The starting design is a 113-residue nanobody set against the small subunit of a bacterial electron transfer flavoprotein. All structures and binding outcomes here are computed predictions, and none has been measured.

Target: MHAVVCIKQVPDTTDVKIDRKTNTLIREGVPSIVNPFDIHAIEEALRLKDRFGGRVTVISMGPSQARESLKKAISYGVDEAILISDRAFAGADTLATSYVLAQTIRAIGDKEPVDLVLCGKQAIDGDTAQVGPGIATRLGISQLTYVVKIRSIDLEKKEIVVERQLEGGREVLRAELPALLTVVKELNTSRYQSLPSMIRAARYDPPVWDKDSFDRDPSLLGLKGSPTKVSKVYVPPPREKGGIIAGDPEDPEKTVAELVDKLLECKIIG

Starting nanobody: DVQLQASGGGSVQAGGSLRLSCVASQNLRRFPEVGWYRQVPGSQRERVALIPNKIIIYAGSVEGRFTISRDNAKNSIYLQMNNLKPEDSAVYYCRAKNDNAYWGQGTQVTVSS

Here is the predicted structure of the unmutated complex.
Amino acid sequence: MHAVVCIKQVPDTTDVKIDRKTNTLIREGVPSIVNPFDIHAIEEALRLKDRFGGRVTVISMGPSQARESLKKAISYGVDEAILISDRAFAGADTLATSYVLAQTIRAIGDKEPVDLVLCGKQAIDGDTAQVGPGIATRLGISQLTYVVKIRSIDLEKKEIVVERQLEGGREVLRAELPALLTVVKELNTSRYQSLPSMIRAARYDPPVWDKDSFDRDPSLLGLKGSPTKVSKVYVPPPREKGGIIAGDPEDPEKTVAELVDKLLECKIIG
Amino acid sequence: DVQLQASGGGSVQAGGSLRLSCVASQNLRRFPEVGWYRQVPGSQRERVALIPNKIIIYAGSVEGRFTISRDNAKNSIYLQMNNLKPEDSAVYYCRAKNDNAYWGQGTQVTVSS
């Protein structure tokens, strides 16, 4: 069994300062943590590894400081943690992030077939709320959202059965593997780190994949296990003003909405 | 512009089985999502079983008892209902969806104690 977990490093606090002159978030001096929803994705992948054997690979797209989140994943017992980082990815929105992560998962799958992709339901900073569904669409695999329980997984029949909780009640979903799960906190309770894993994490240096890691077209080679065809690898251009919300005099309502969304997400967590 | 004709309803004793059928007037492959809903008078329609693309979704109340399937060659959607209970009594509507949603006319299922 091979599970890939997507994680994000997010600010530890909801008290995020705003530079009113530039309408940007001031993130300097705020400690970072692994997005709490993603911790449950890590734990579930590790529970599957405990039951079936195999590997858990964690990936994160971000700047070099995201290494801390990847090392934390190793400290829980994850087998490999990969940083996806390049100046070309700076300021990527949800769509661009989903694209890069999907290409990464496809490349990982070309080496060792991926049975399951796990993500937290959303990030607490507001930047990645739809990343999981975007990845599933790009990979052409089933997405199973709001997962509160994995009822069964059959690696030979390539079948998974999960439960999800919605406002309208509990539902049972059956899908073919590979599949992507977005998970919520009710799925599990995270384990404590072990001393051997913490020692390994302290010495772990995550491999870094950059834009050139996608120069080959490995997605065409990975189509044997995927129903999706991808015509070519494309890395979307980053937003030019990475992390700065520049006011648009012609569309001030959009600028305010982006700022309000970022502020509300940070404050809700506090 | 697709028409859906639902059939197979009827009266049955608790513990019994029924098989609902829904025939589409056009190529069912055009509709990524198909499913069955049910409605008790005075309530909103509720989802019973859906196939959105490659996923199969069941309401918790029917899981393990009902089986949805689609046969694109016959332009048909099926609902096999086993171990029926009185609370399953309702009008059952099939649905096919792409950018628009199209409903069948409904078929009555009545389960007696």

Numbering runs sequentially along each chain, without an antibody scheme. The binder's CDR2 and adjoining framework lie along a target strand, with Ile56, Tyr58 and Gly60 making backbone hydrogen bonds to target Arg174, Val172 and Arg170, respectively. Binder Ile55 rests against target Ser142, Leu144 and Leu173, and binder Ile57 against target Glu171 and Leu173. In the framework, Arg47 forms a salt bridge with target Glu171 while lying near the like-charged Arg164. Binder Glu63 pairs with target Arg151 and leans on Val172.

Modeling suggests that, upon the CDR2 swap Y58K, the binder loses much of its affinity. Tyr58 bonds to target Val172 through its backbone, which lysine could also do, yet the variant has no reliable placement. The side chain therefore seems to matter, perhaps because an aromatic ring suits the surroundings of target Arg174 better than another positive charge.

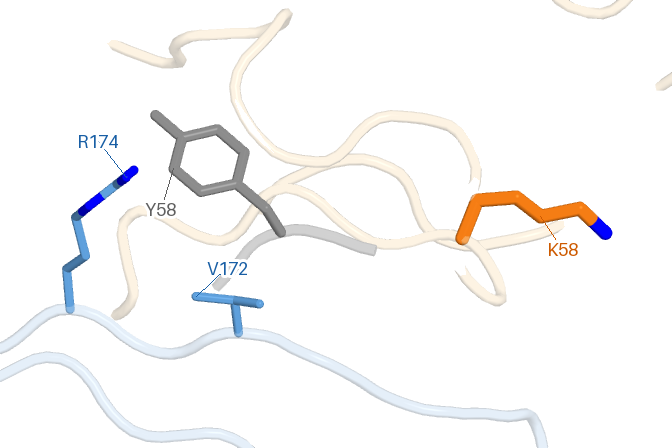
Y58K beside target Val172 and Arg174, with the old side chain gray, the new one orange and target residues blue. The close-ups each come from a single predicted structure, whose polar contacts are dashed; the text counts only contacts that most of the models share.

The next step tries K54R in CDR2; binding drops, per the model. Lys54 only grazes target Ser142 and Arg174, and arginine just brushes Ser142, Ala175 and Glu176 as the binder shifts. The larger charged group appears to gain no firm contact.

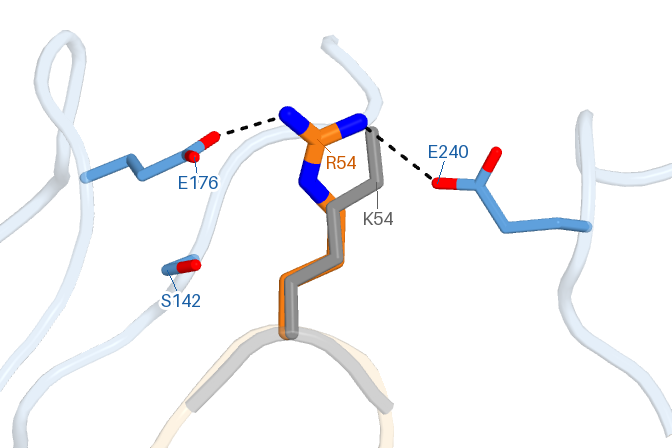
K54R with target Ser142, Glu176 and Glu240.

Introducing I55L is predicted to lower binding sharply. Ile55 sits against target Ser142, Leu144 and Leu173, whereas the leucine variant cannot be placed with confidence. The two residues match in size and are both hydrophobic, so the position of the branch probably matters.

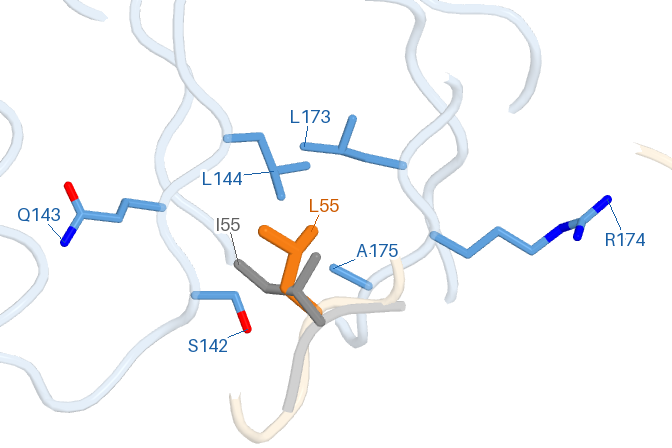
I55L with target Ser142, Leu144 and Leu173.

The computed outcome of I57L is a large loss of binding. Ile57's contact with target Glu171 and Leu173 gives way to an uncertain binding mode. Side chains that branch at the beta carbon favor an extended strand, and leucine may give up that support.

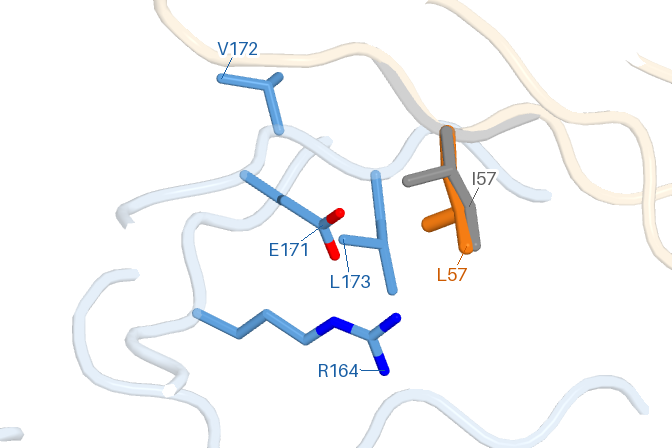
I57L near target Glu171 and Leu173.

When it comes to I57V with R95E, predicted binding gets better, and this variant replaces the start as the current lead. Valine keeps the beta branch and the contact with target Glu171 and Leu173. Binder position 95, in CDR3, reverses charge but has no lasting target contact in either form. Neither swap can be credited alone.

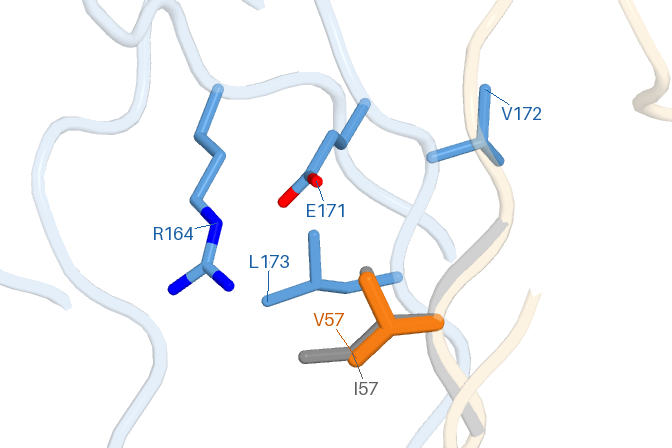
I57V near target Glu171 and Leu173.

Modeling suggests that, upon I55N with I56T, the binder loses a great deal of affinity. In the current lead, Ile55 covers target Leu144 and Leu173 while Ile56 bonds to the backbone of target Arg174. With both made polar, no dependable pose emerges. Lost hydrophobic contact is a plausible cause, though this step cannot separate the swaps.

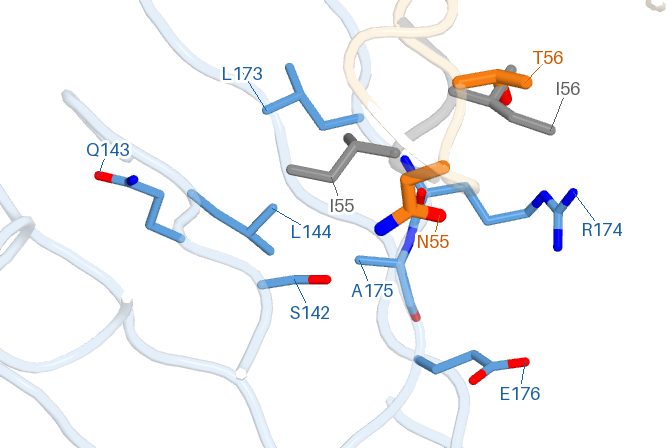
I55N and I56T with target Ser142, Leu144, Leu173 and Arg174.

Another step tries N53R in CDR2; binding drops steeply, per the model. Neither asparagine nor arginine holds a contact with the target. The binder shifts, but the contacts do not explain the loss.

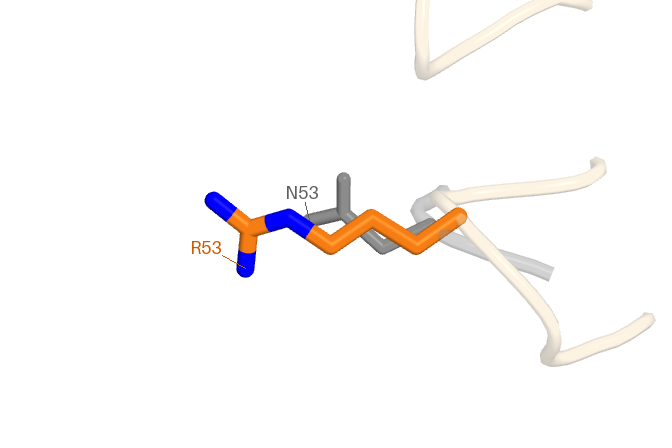
N53R, with no target residue near enough to draw.

Introducing E95R with K97L is expected to lower binding greatly. This restores the original Arg95 and makes a nearby CDR3 position hydrophobic. Neither position steadily touches the target in the current lead, yet the variant has no convincing placement, so any effect is presumably indirect.

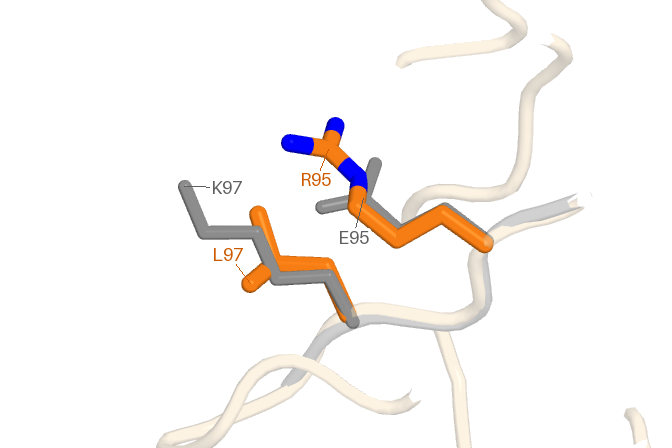
E95R and K97L, with no target residue in drawing range.

The predicted outcome of K54R, now made on the current lead, is a loss of binding. Lys54 has no stable partner here, while arginine donates a hydrogen bond to the backbone of target Gly140 in a shifted pose. That bond may not repay the rearrangement that comes with it.

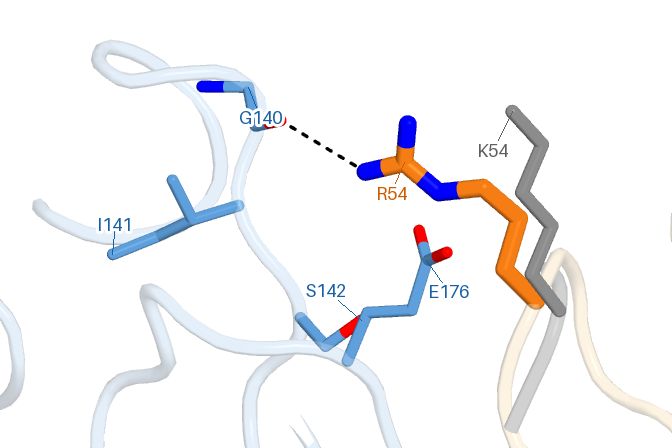
K54R with target Gly140, Ile141, Ser142 and Glu176.

When it comes to V57K, modeled binding gets far worse. Valine lies against target Glu171 and Leu173, and although lysine might have paired with the glutamate, no trustworthy pose results. Like leucine, it lacks a beta branch, and its charge may also sit poorly near target Arg164.

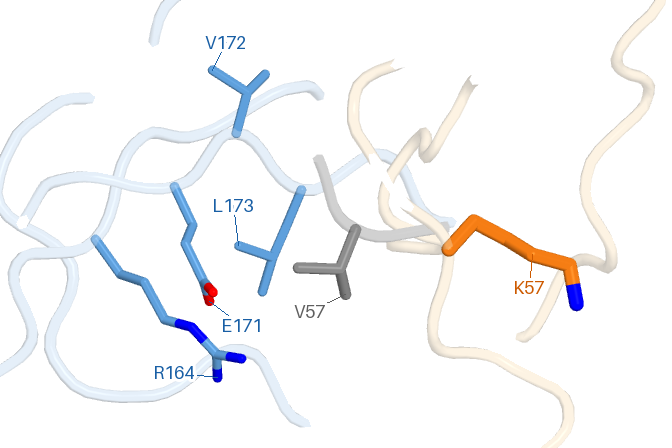
V57K near target Arg164, Glu171 and Leu173.

Modeling suggests that, upon I55L in the current lead, the binder loses affinity heavily. Isoleucine's fit against target Ser142, Leu144 and Leu173 again gives way to an unresolved placement. The same result in two backgrounds strengthens the case that this patch selects for shape.

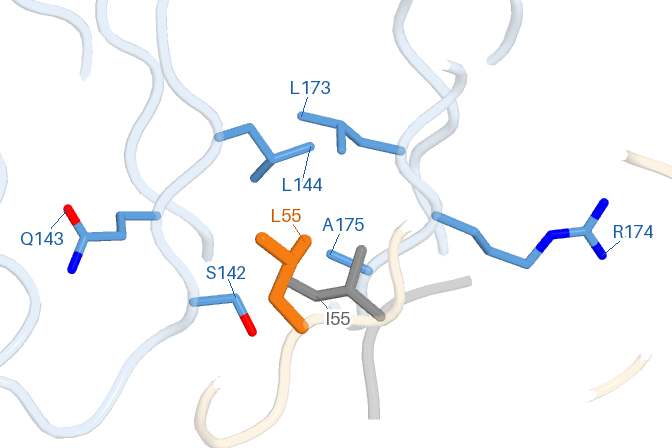
I55L beside target Ser142, Leu144 and Leu173.

The following step tries Y58W; binding rises, per the model, and the swap joins the current lead. Tryptophan keeps the backbone bond to target Val172 and, as the pose adjusts, adds packing against Val172 and Arg174. Its broader ring probably covers nonpolar surface on the valine and the arginine's long side chain that tyrosine leaves unused.

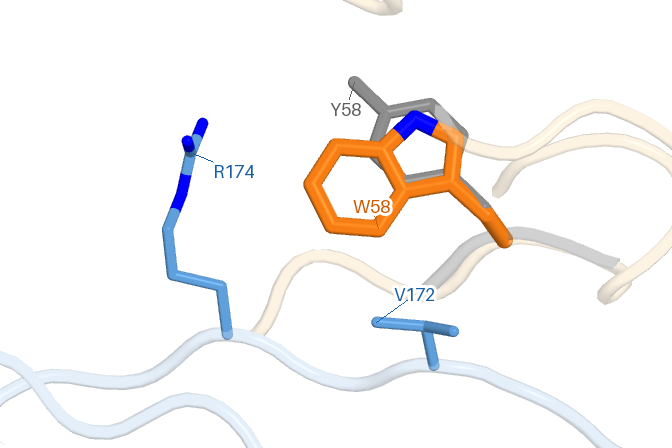
Y58W with target Val172 and Arg174.

Introducing N98W in CDR3 is predicted to leave binding about intact. The pose moves, but neither residue engages the target consistently, so the large ring seems to have nothing to cover. The current lead keeps Asn98.

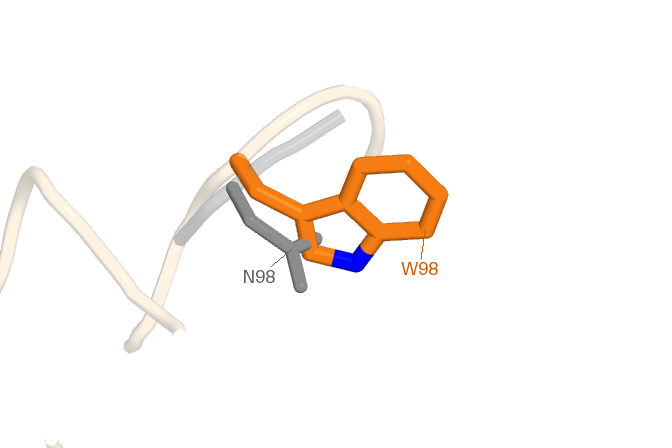
N98W, with no target residue close enough to show.

The computed outcome of A59G in CDR2 is a large loss of binding. Ala59 only skims target Arg170 and Glu171, yet the glycine variant cannot be positioned reliably. With so little contact at stake, a likelier cause is added flexibility between binder Trp58 and Gly60, which both bond to the target's backbone.

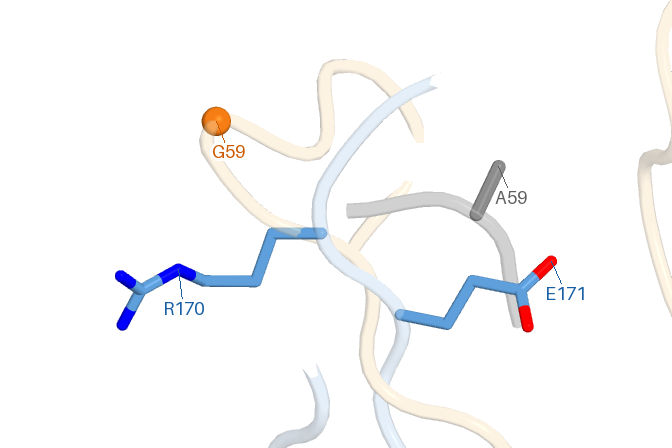
A59G beside target Arg170 and Glu171.

When it comes to I55N alone, predicted binding gets much worse. Isoleucine's contact with target Ser142, Leu144 and Leu173 is replaced by no clear pose, and a polar amide is probably a poor partner for two leucines. This swap could account for the earlier loss with I56T, leaving threonine's own effect unknown.

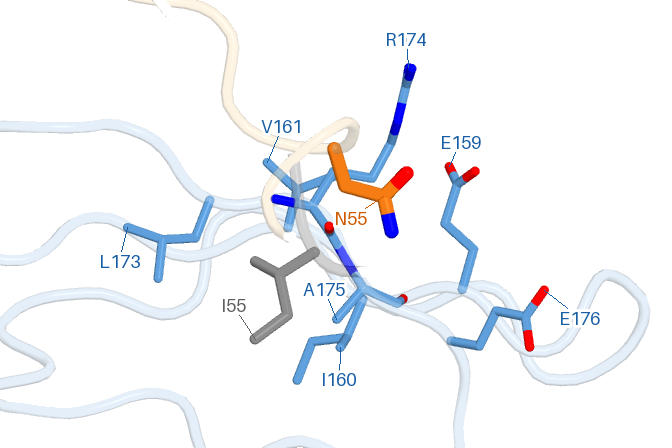
I55N with target Val161, Leu173, Ala175 and their neighbors.

Modeling suggests that, upon I56L, the binder gains affinity, and the swap is carried into the current lead. The backbone bond to target Arg174 survives a shift in pose, and leucine now also presses against that arginine. Branching one carbon farther out may let it reach surface that isoleucine misses.

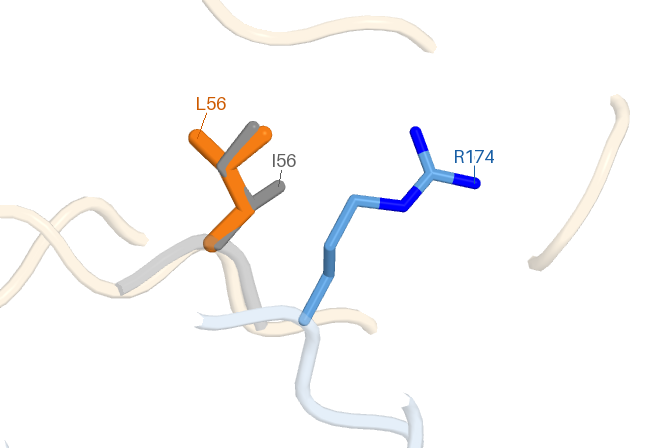
I56L with target Arg174.

The next step tries V57I with W58T; binding drops sharply, per the model, and the current lead stands. In a shifted pose, isoleucine meets target Glu171 and Leu173 as valine does. Threonine keeps the backbone bond to target Val172 but loses tryptophan's packing against Val172 and Arg174. The missing ring is the likelier cause, although the swaps are not tested apart.

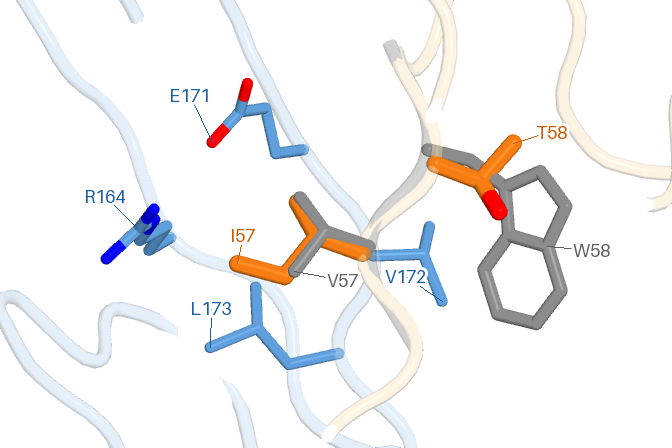
V57I and W58T with target Arg164, Glu171, Val172 and Leu173.

The best design overall carries I56L, I57V, Y58W and R95E. It is predicted to bind far better than the start, and its interface is modeled with confidence.

Final nanobody: DVQLQASGGGSVQAGGSLRLSCVASQNLRRFPEVGWYRQVPGSQRERVALIPNKILVWAGSVEGRFTISRDNAKNSIYLQMNNLKPEDSAVYYCEAKNDNAYWGQGTQVTVSS

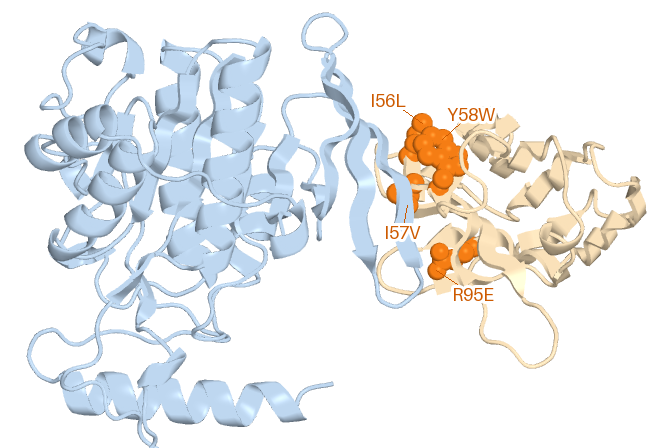
The final complex, with the target pale blue, the binder pale orange and side chains that differ from the start as orange spheres.

The predictions favor a binder that pairs with the target strand from Arg170 to Arg174 through the backbone of binder positions 56, 58 and 60. Toward target Leu173, they favor isoleucine at 55 and a beta-branched hydrophobic residue at 57, valine in the best design. Toward target Val172 and Arg174, they favor leucine at 56 and a large aromatic at 58, both adding packing to an existing backbone bond. Binder Arg47 and Glu63 retain their salt bridges to target Glu171 and Arg151, though no swap tests them, and the separate value of binder Glu95 is unresolved.

On the binder, the predictions argue against leucine or asparagine at 55, leucine or lysine at 57, losing the ring at 58, glycine at 59, and arginine at 53 or 54. CDR3 swaps yield no new steady contact, and E95R with K97L is costly, so even positions away from the interface call for care.